# A nanobody against a putative acetyltransferase from Boseongicola

The target is a putative acetyltransferase from Boseongicola, possibly a single domain of the protein.

Target sequence: MNDVSIRAAESKDADAIRAVINAAYAVWSVTLPDLPNVASGVAEDIAAGRVWIATEREVTIGCLIGSVVLGRWHLANIAVAPDHGRRGVGQALMAFAVAQATMSGVDEMALATHRKMRGVIAFYKRLGWEVSGEDGNKVMMRRGIER

Starting nanobody: QVQLQESGGGLVMTGGSLRLSCAVSGRSLITYAIAWFRQAPGKEREFVSGMFWSADSTYSADSVKDRFTISRDKTKNTVYLQMNSLKPEDTAVYYCAAIDLLRRPGIRNPSSYYYWGQGTQVTVSS

In silico complex, binder last:
Amino acid sequence: MNDVSIRAAESKDADAIRAVINAAYAVWSVTLPDLPNVASGVAEDIAAGRVWIATEREVTIGCLIGSVVLGRWHLANIAVAPDHGRRGVGQALMAFAVAQATMSGVDEMALATHRKMRGVIAFYKRLGWEVSGEDGNKVMMRRGIER
Amino acid sequence: QVQLQESGGGLVMTGGSLRLSCAVSGRSLITYAIAWFRQAPGKEREFVSGMFWSADSTYSADSVKDRFTISRDKTKNTVYLQMNSLKPEDTAVYYCAAIDLLRRPGIRNPSSYYYWGQGTQVTVSS
Repeated sequence: MNDVSIRAAESKDADAIRAVINAAYAVWSVTLPDLPNVASGVAEDIAAGRVWIATEREVTIGCLIGSVVLGRWHLANIAVAPDHGRRGVGQALMAFAVAQATMSGVDEMALATHRKMRGVIAFYKRLGWEVSGEDGNKVMMRRGIER
Repeated sequence: QVQLQESGGGLVMTGGSLRLSCAVSGRSLITYAIAWFRQAPGKEREFVSGMFWSADSTYSADSVKDRFTISRDKTKNTVYLQMNSLKPEDTAVYYCAAIDLLRRPGIRNPSSYYYWGQGTQVTVSS
């Protein structure tokens, strides 16, 4: 039985969210010095209603940040704590993001990621995303919303 | 792979209440939504209310959103539809259905749902 629950983040969740994001990106922060500060702006994102968390037994184990930007549902971040390496949490957060995008009425989703994060790109591709463009080390991806 | 069984239908007076249950089995529902649809005689199957298995978020048709509440119990793998203030126009066969959100995003469209229960009759009398 998977006891994973997704709910909107509250201001009290900010430290746990930063911890999950920092842990999920730790290996890349050493090897990819051009990564932006992936945990910045969490409090502002929570206040704006753009953040959801995945919990297991009341412990924050993942998060999702996103919203409608320029007519597309933009996935700003999806992070899963490394201790929970099974992809079920990431898949649950992605399924929730697809549902949010569908309810918002847009026709597609968008994200940007780093070209050297090959496992992350492979994860997105397996879940229906495709590369839509590149700009230096930035890879843009999109996903259509089926009608 | 996903099996759904409705229960709780029956005959009720106008203004009354019923709670429908949908027992779900067969596989993990972590990427799924479960929704209720209904079909009155001579009409097409229409969306009623749905919810995400892994989140507390729900979505409902405008015609029922003030009267019907959807919920679930993960320990029993069961989804419920609490129907209050029932009207004769609520008379229908009610179906529960499941959709994998990663494959099909049309959460209000019956054509998007792959797995269906057998249905349970709700009859609201004057």

The site centers on a helical stretch of the target from Gln91 to Met103, flanked by residues near both ends of the chain. Numbering is sequential along each chain and follows no antibody scheme.

All structures and binding outcomes here are computed, not measured. Each mutant is built on and compared with the reference, the best design so far, which is initially the starting nanobody. Swaps always refer to binder residues.

## 1. T31F

Thr31 in CDR1 rests against the target's Gln91 and Ala95. Relative to the reference, T31F is predicted to disfavor complex formation and is dropped. The mutant has no reliable pose, but a phenyl ring may be too bulky this close to the helix.

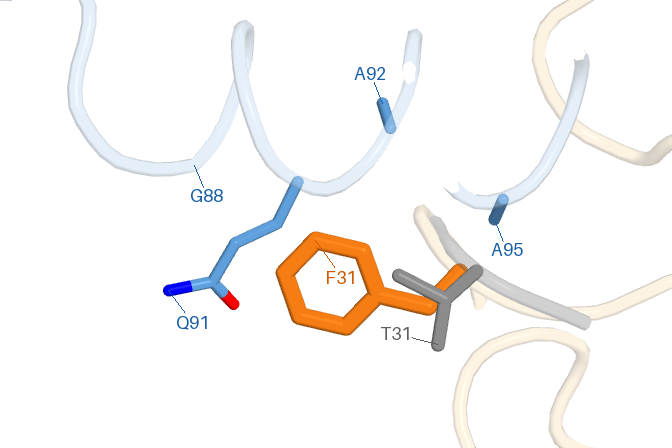
The T31F swap near Gly88, Gln91, Ala92 and Ala95, with the old side chain gray, the new one orange and target residues blue. Throughout, dashed lines are the polar contacts of just the one model drawn; the text counts only contacts that most of the models share.

## 2. S28I and R103K

Ser28 in CDR1 grazes the target's Asn2, and Arg103 in CDR3 grazes its Glu146. Swapping them for isoleucine and lysine gives a much looser predicted hold, so the reference stands. No dependable pose emerges, and such faint original contacts neither explain the loss nor single out either swap.

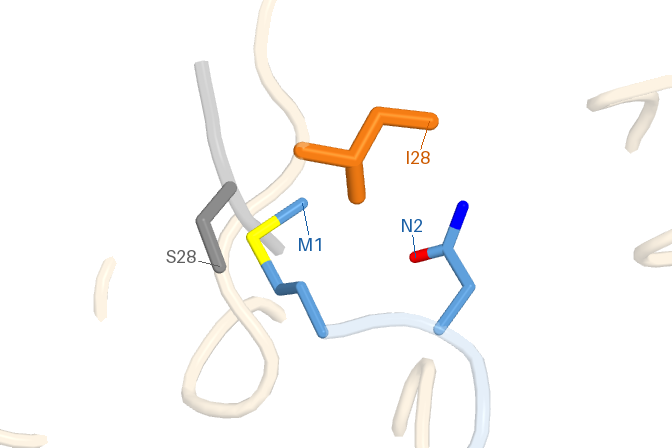
The S28I swap beside the target's Met1 and Asn2.

## 3. L101W

Leu101 in CDR3 lies against the target's Ala95 and Ala99. With L101W applied, modelled binding is greatly reduced, and leucine stays. The mutant cannot be placed with confidence. Alanines let a partner approach a helix closely, which probably leaves little room for an indole.

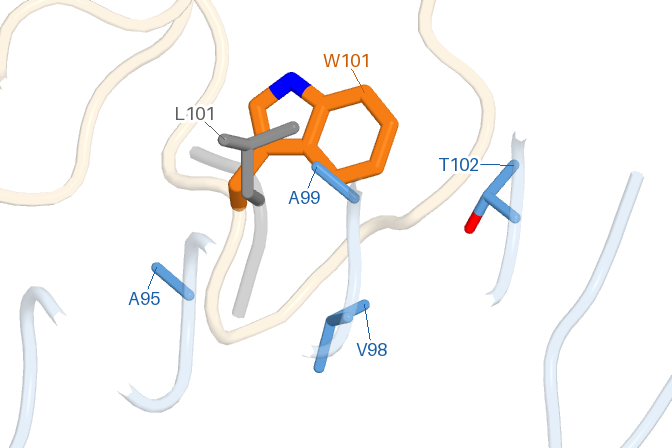
The L101W swap with the target's Ala95, Val98, Ala99 and Thr102.

## 4. R103Y and I107L

In CDR3, Arg103 brushes the target's Glu146, while Ile107 contacts the target's Met103. The R103Y/I107L mutant is expected to be far less able to bind and is set aside. Its pose is uncertain. Both mutants that replace Arg103 fare badly, hinting at a role for the arginine, but each carries a second swap.

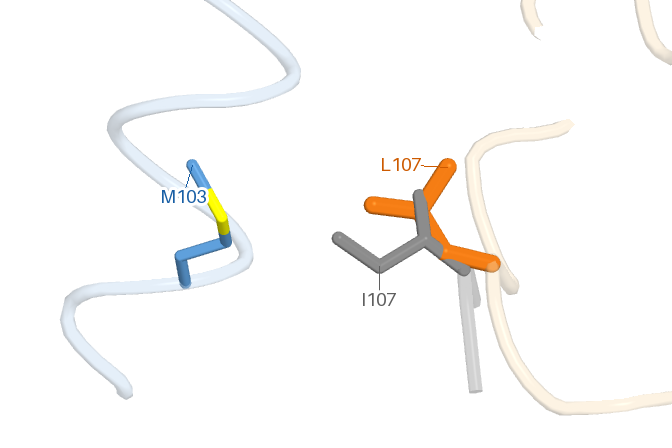
The I107L swap next to the target's Met103.

## 5. L102G

Leu102 in CDR3 nestles against the target's Gln91, Met94 and Ala95, and its backbone hydrogen-bonds to Arg143. With L102G, the binder is predicted to bind far less avidly, so the swap is rejected. No trustworthy pose results. Glycine removes the nonpolar side chain and adds flexibility, plausibly undermining both the packing and the backbone bond.

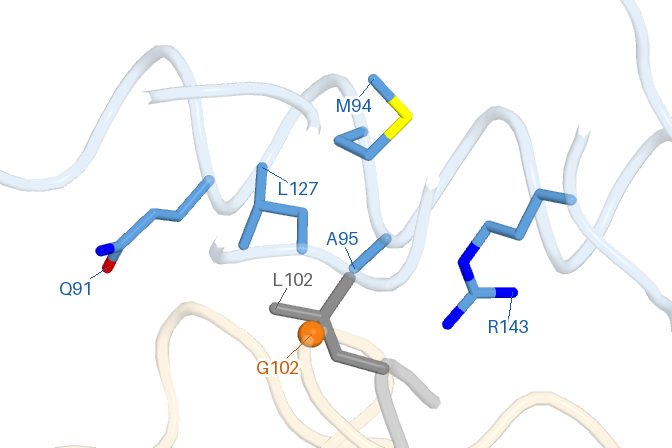
The L102G swap among the target's Gln91, Met94, Ala95, Leu127 and Arg143.

## 6. L102R and P105L

Leu102 has the contacts just described. Pro105 lies against the target's Ile145 and Glu146, with a backbone hydrogen bond to Thr102. Together, L102R and P105L are computed to strongly disfavor complex formation, and neither is kept. Lacking a credible pose, the cause is open: arginine brings positive charge near the target's Arg143, while losing proline could slacken the loop.

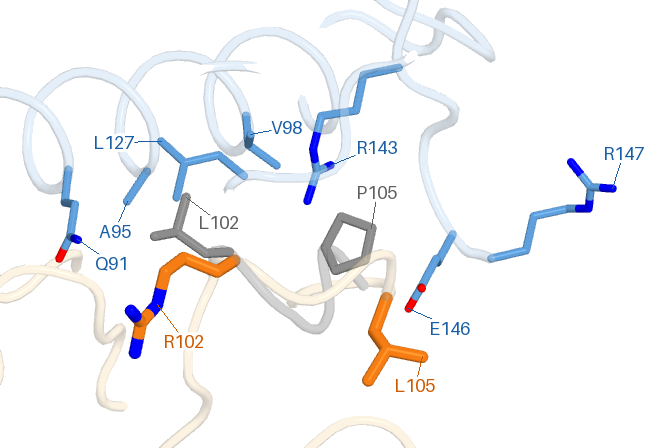
L102R and P105L laid onto the reference pose, near the target's Gln91, Ala95, Arg143, Glu146 and Arg147.

## 7. S54L and S57Q

In CDR2, Ser54 pairs backbone to backbone with the target's Ile6, and Ser57 only skims Phe96. The predicted effect of S54L with S57Q is a tighter hold, and this mutant becomes the reference.

Leu54 keeps the backbone bond and adds packing on Val4 and Ile6, while Gln57 hydrogen-bonds to the target's Gln100. The binder's Ile30 moves from Val4 and Ala92 to Gly88. Covering nonpolar surface and reaching a polar partner could both help, but their shares cannot be separated.

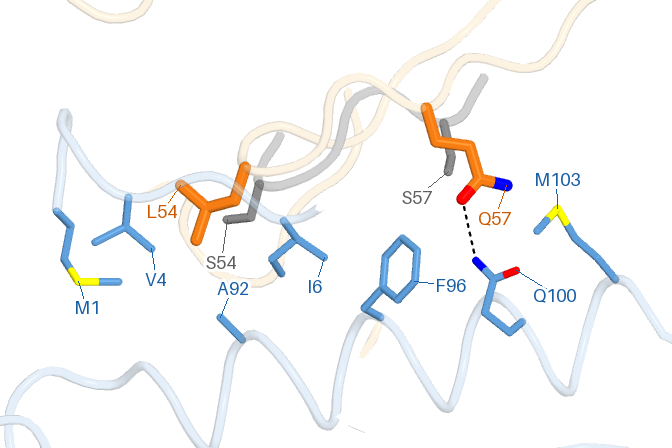
The S54L and S57Q swaps with the target's Val4, Ile6, Phe96 and Gln100.

## 8. L54N

Leu54 covers the target's Val4 and Ile6 and bonds to the Ile6 backbone. With L54N applied, predicted binding is roughly maintained, and the reference is unchanged.

Asn54 makes only glancing contact with Val4, Ile6 and Phe96. The pose shifts: CDR2 loosens on Ile6, but the binder's Leu101 gains a backbone bond to Arg143 and Leu102 packs on Gln91. These gains may offset the losses, so leucine at 54 appears dispensable.

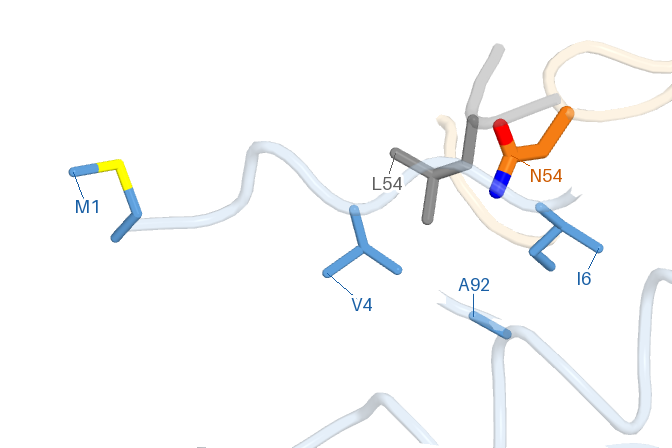
The L54N swap near the target's Met1, Val4, Ile6 and Ala92.

## 9. G106N

Gly106 in CDR3 has no lasting contact with the target. The G106N mutant is expected to bind about as well as the reference and is not adopted. Asn106 just reaches the target's Arg147, while Pro105 loses its packing on Ile145. The position seems peripheral.

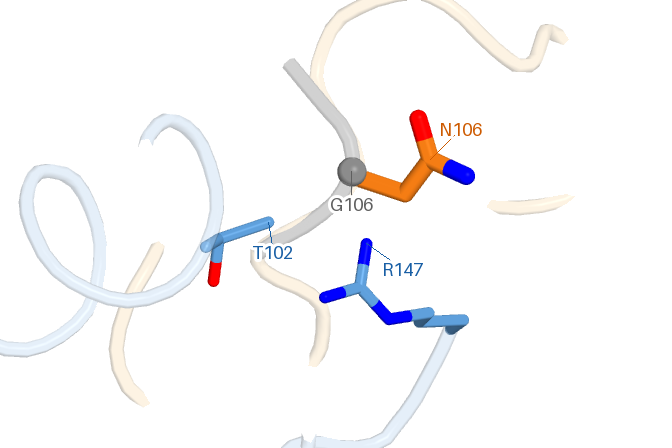
The G106N swap beside the target's Thr102 and Arg147.

## 10. L54N and L101I

Leu54 sits on the target's Val4 and Ile6, and Leu101 on Ala95 and Ala99. With L54N and L101I, the modelled binder binds less avidly, so both leucines remain.

Asn54 retains only the backbone bond to Ile6, and the framework's Lys74 loses its hydrogen bond to the target's Ser5. Ile101 adds contact with Val98. Since L54N alone is about neutral, suspicion falls on L101I or the combination; a β-branched residue may fit this loop poorly despite touching more.

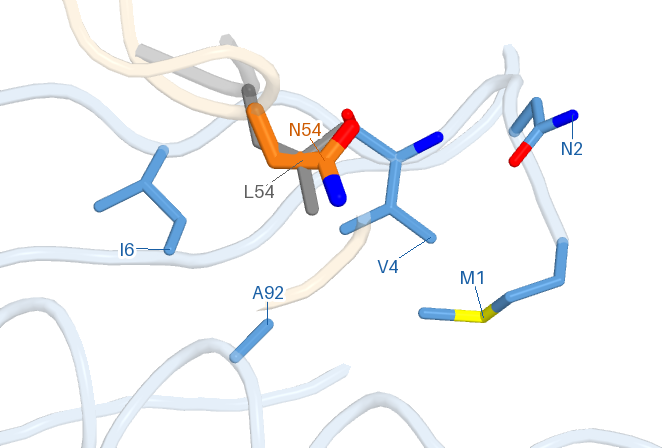
The L54N swap of this double mutant, with the target's Asn2, Val4, Ile6 and Ala92.

## 11. F52P and L54R

Phe52 in CDR2 lies across the target's Phe96, Ala99 and Met103, while Leu54 covers Val4 and Ile6. Relative to the reference, F52P with L54R is predicted to disfavor complex formation, and the pair is discarded.

Pro52 scarcely reaches Phe96 and Ala99. Arg54 keeps the Ile6 bond, packs on Asn2 and Ala92, and hydrogen-bonds to the backbone of Asn2 and Val4. The binder's Asp56 and Tyr59 gain bonds, while Gln57 and Lys74 lose them. The new polar contacts may not repay the lost helix packing, though neither swap is tested alone.

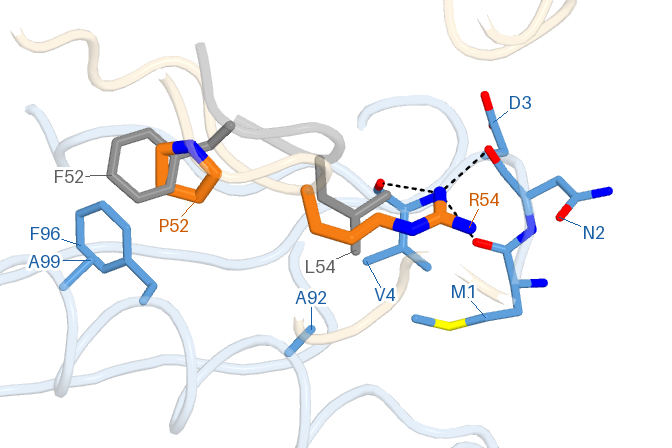
The F52P and L54R swaps with the target's Asn2, Val4, Ala92, Phe96 and Ala99.

## 12. L102F and S112A

Leu102 contacts the target's Met94 and Ala95 and bonds through its backbone to Arg143; Ser112 makes no steady contact. L102F with S112A loosens the computed hold, and the reference stands.

Phe102 extends its packing to Gln91 and Leu127, but the Arg143 bond disappears and the pose shifts, drawing Thr31 off Gln91 and Leu54 off Val4. The larger ring may displace the loop. Ala112 also stays clear of the target, though an indirect effect is possible.

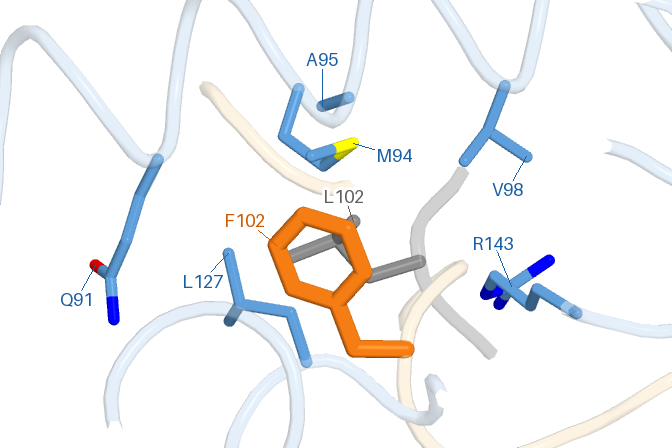
The L102F swap among the target's Gln91, Met94, Ala95, Leu127 and Arg143.

## 13. F52M

Phe52 spans the target's Phe96, Ala99 and Met103. With F52M applied, predicted binding is enhanced, and this mutant becomes the reference.

Met52 settles on Ala92, Ala95 and Phe96. The binder's Asp56 gains a backbone bond with Ile6, and Tyr59 packs on Met103 and replaces Gln57 as the partner of Gln100. Leu54 and Ile107 lose some packing. Methionine's flexible, nonpolar chain probably lets CDR2 reseat while still covering the helix, which proline hardly does.

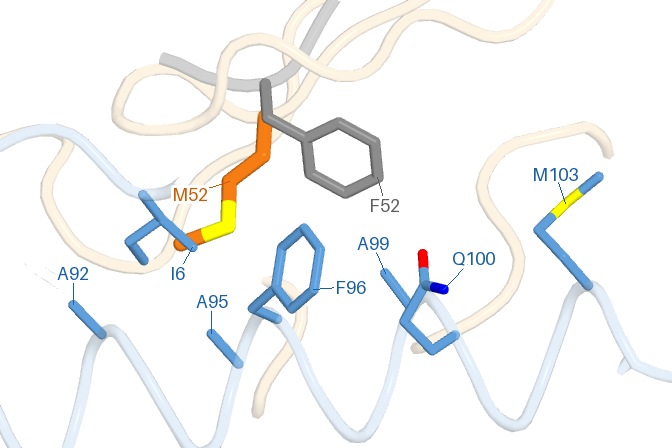
The F52M swap with the target's Ala92, Ala95, Phe96, Ala99 and Met103.

## 14. L101P

Leu101 rests on the target's Ala95 and Ala99. The L101P mutant is expected to be far better able to bind and becomes the reference.

Pro101 packs on Val98, while Met52 shifts from Ala92 to Ala99 and Tyr59 packs against Gln100. Contacts alone hardly explain so large a gain, since Ile101 also reaches Val98. Proline may preorganize CDR3, and its compact ring may leave Met52 room that leucine, isoleucine or tryptophan would fill.

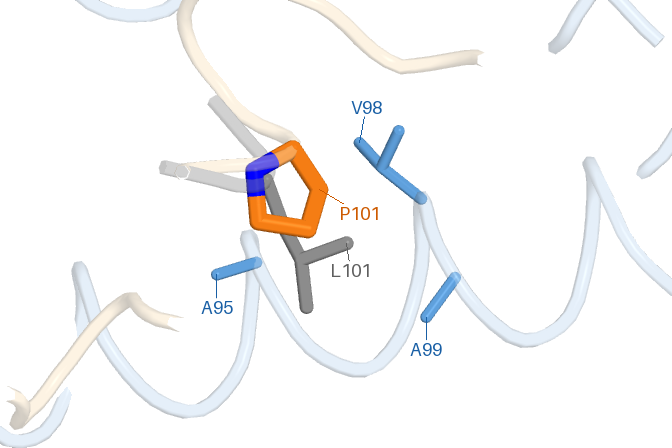
The L101P swap against the target's Ala95, Val98 and Ala99.

## 15. L54E

Leu54 packs on the target's Val4 and Ile6 and pairs with the Ile6 backbone. With L54E, the binder is predicted to bind much less avidly, so leucine is retained.

Glu54 keeps only the backbone bond. Lys74 loses hydrogen bonds to the target's Asn2 and Ser5, and Ile30 trades Met1 for Ala92. Neutral asparagine is tolerated in an earlier reference, so the likely problem is a negative charge against nonpolar surface, near the target's Asp3.

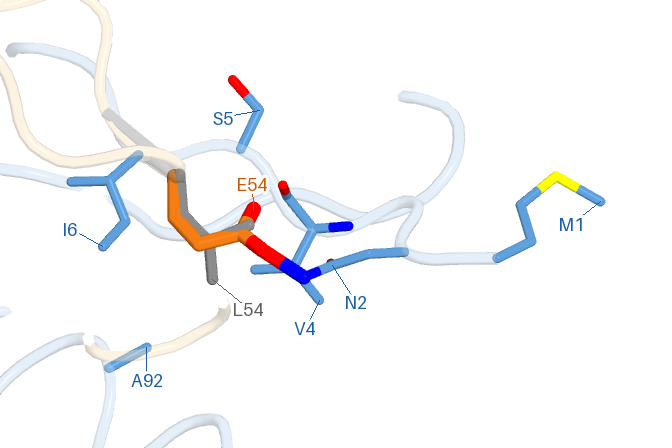
The L54E swap near the target's Asn2, Val4, Ser5 and Ile6.

## What the target wants

The best design is mutant 14, carrying F52M, S54L, S57Q and L101P. It is predicted to bind far better than the starting nanobody, and its interface is modelled with confidence.

Final sequence: QVQLQESGGGLVMTGGSLRLSCAVSGRSLITYAIAWFRQAPGKEREFVSGMMWLADQTYSADSVKDRFTISRDKTKNTVYLQMNSLKPEDTAVYYCAAIDPLRRPGIRNPSSYYYWGQGTQVTVSS

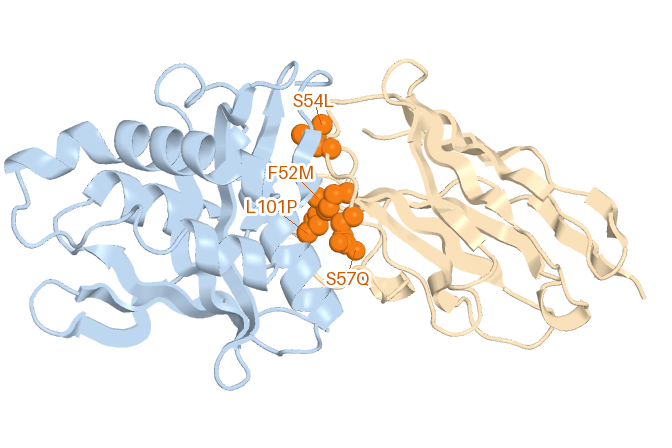
The whole final complex, with the target pale blue, the binder pale orange and the side chains that differ from the start as orange spheres.

On the helix, the predictions favor nonpolar side chains of modest size: flexible Met52 over the target's Ala95, Phe96 and Ala99, compact Pro101 on Val98, and Leu102 against Gln91, Met94 and Ala95. Small Thr31 is preferred to phenylalanine.

Around that core, the favored design relies on hydrogen bonds. The backbones of binder residues 54 and 56 pair with the target's Ile6, Lys74 holds the target's N-terminal segment, Tyr59 meets Gln100, and the backbones of Leu102 and Pro105 engage Arg143 and Thr102. Position 54 does best uncharged, with leucine or asparagine.

The predictions argue against large rings at binder positions 31 and 101, glycine at 102 and glutamate at 54. More tentatively, because the evidence comes from double mutants, they discourage proline at 52, isoleucine at 101, phenylalanine or arginine at 102, and replacing Arg103.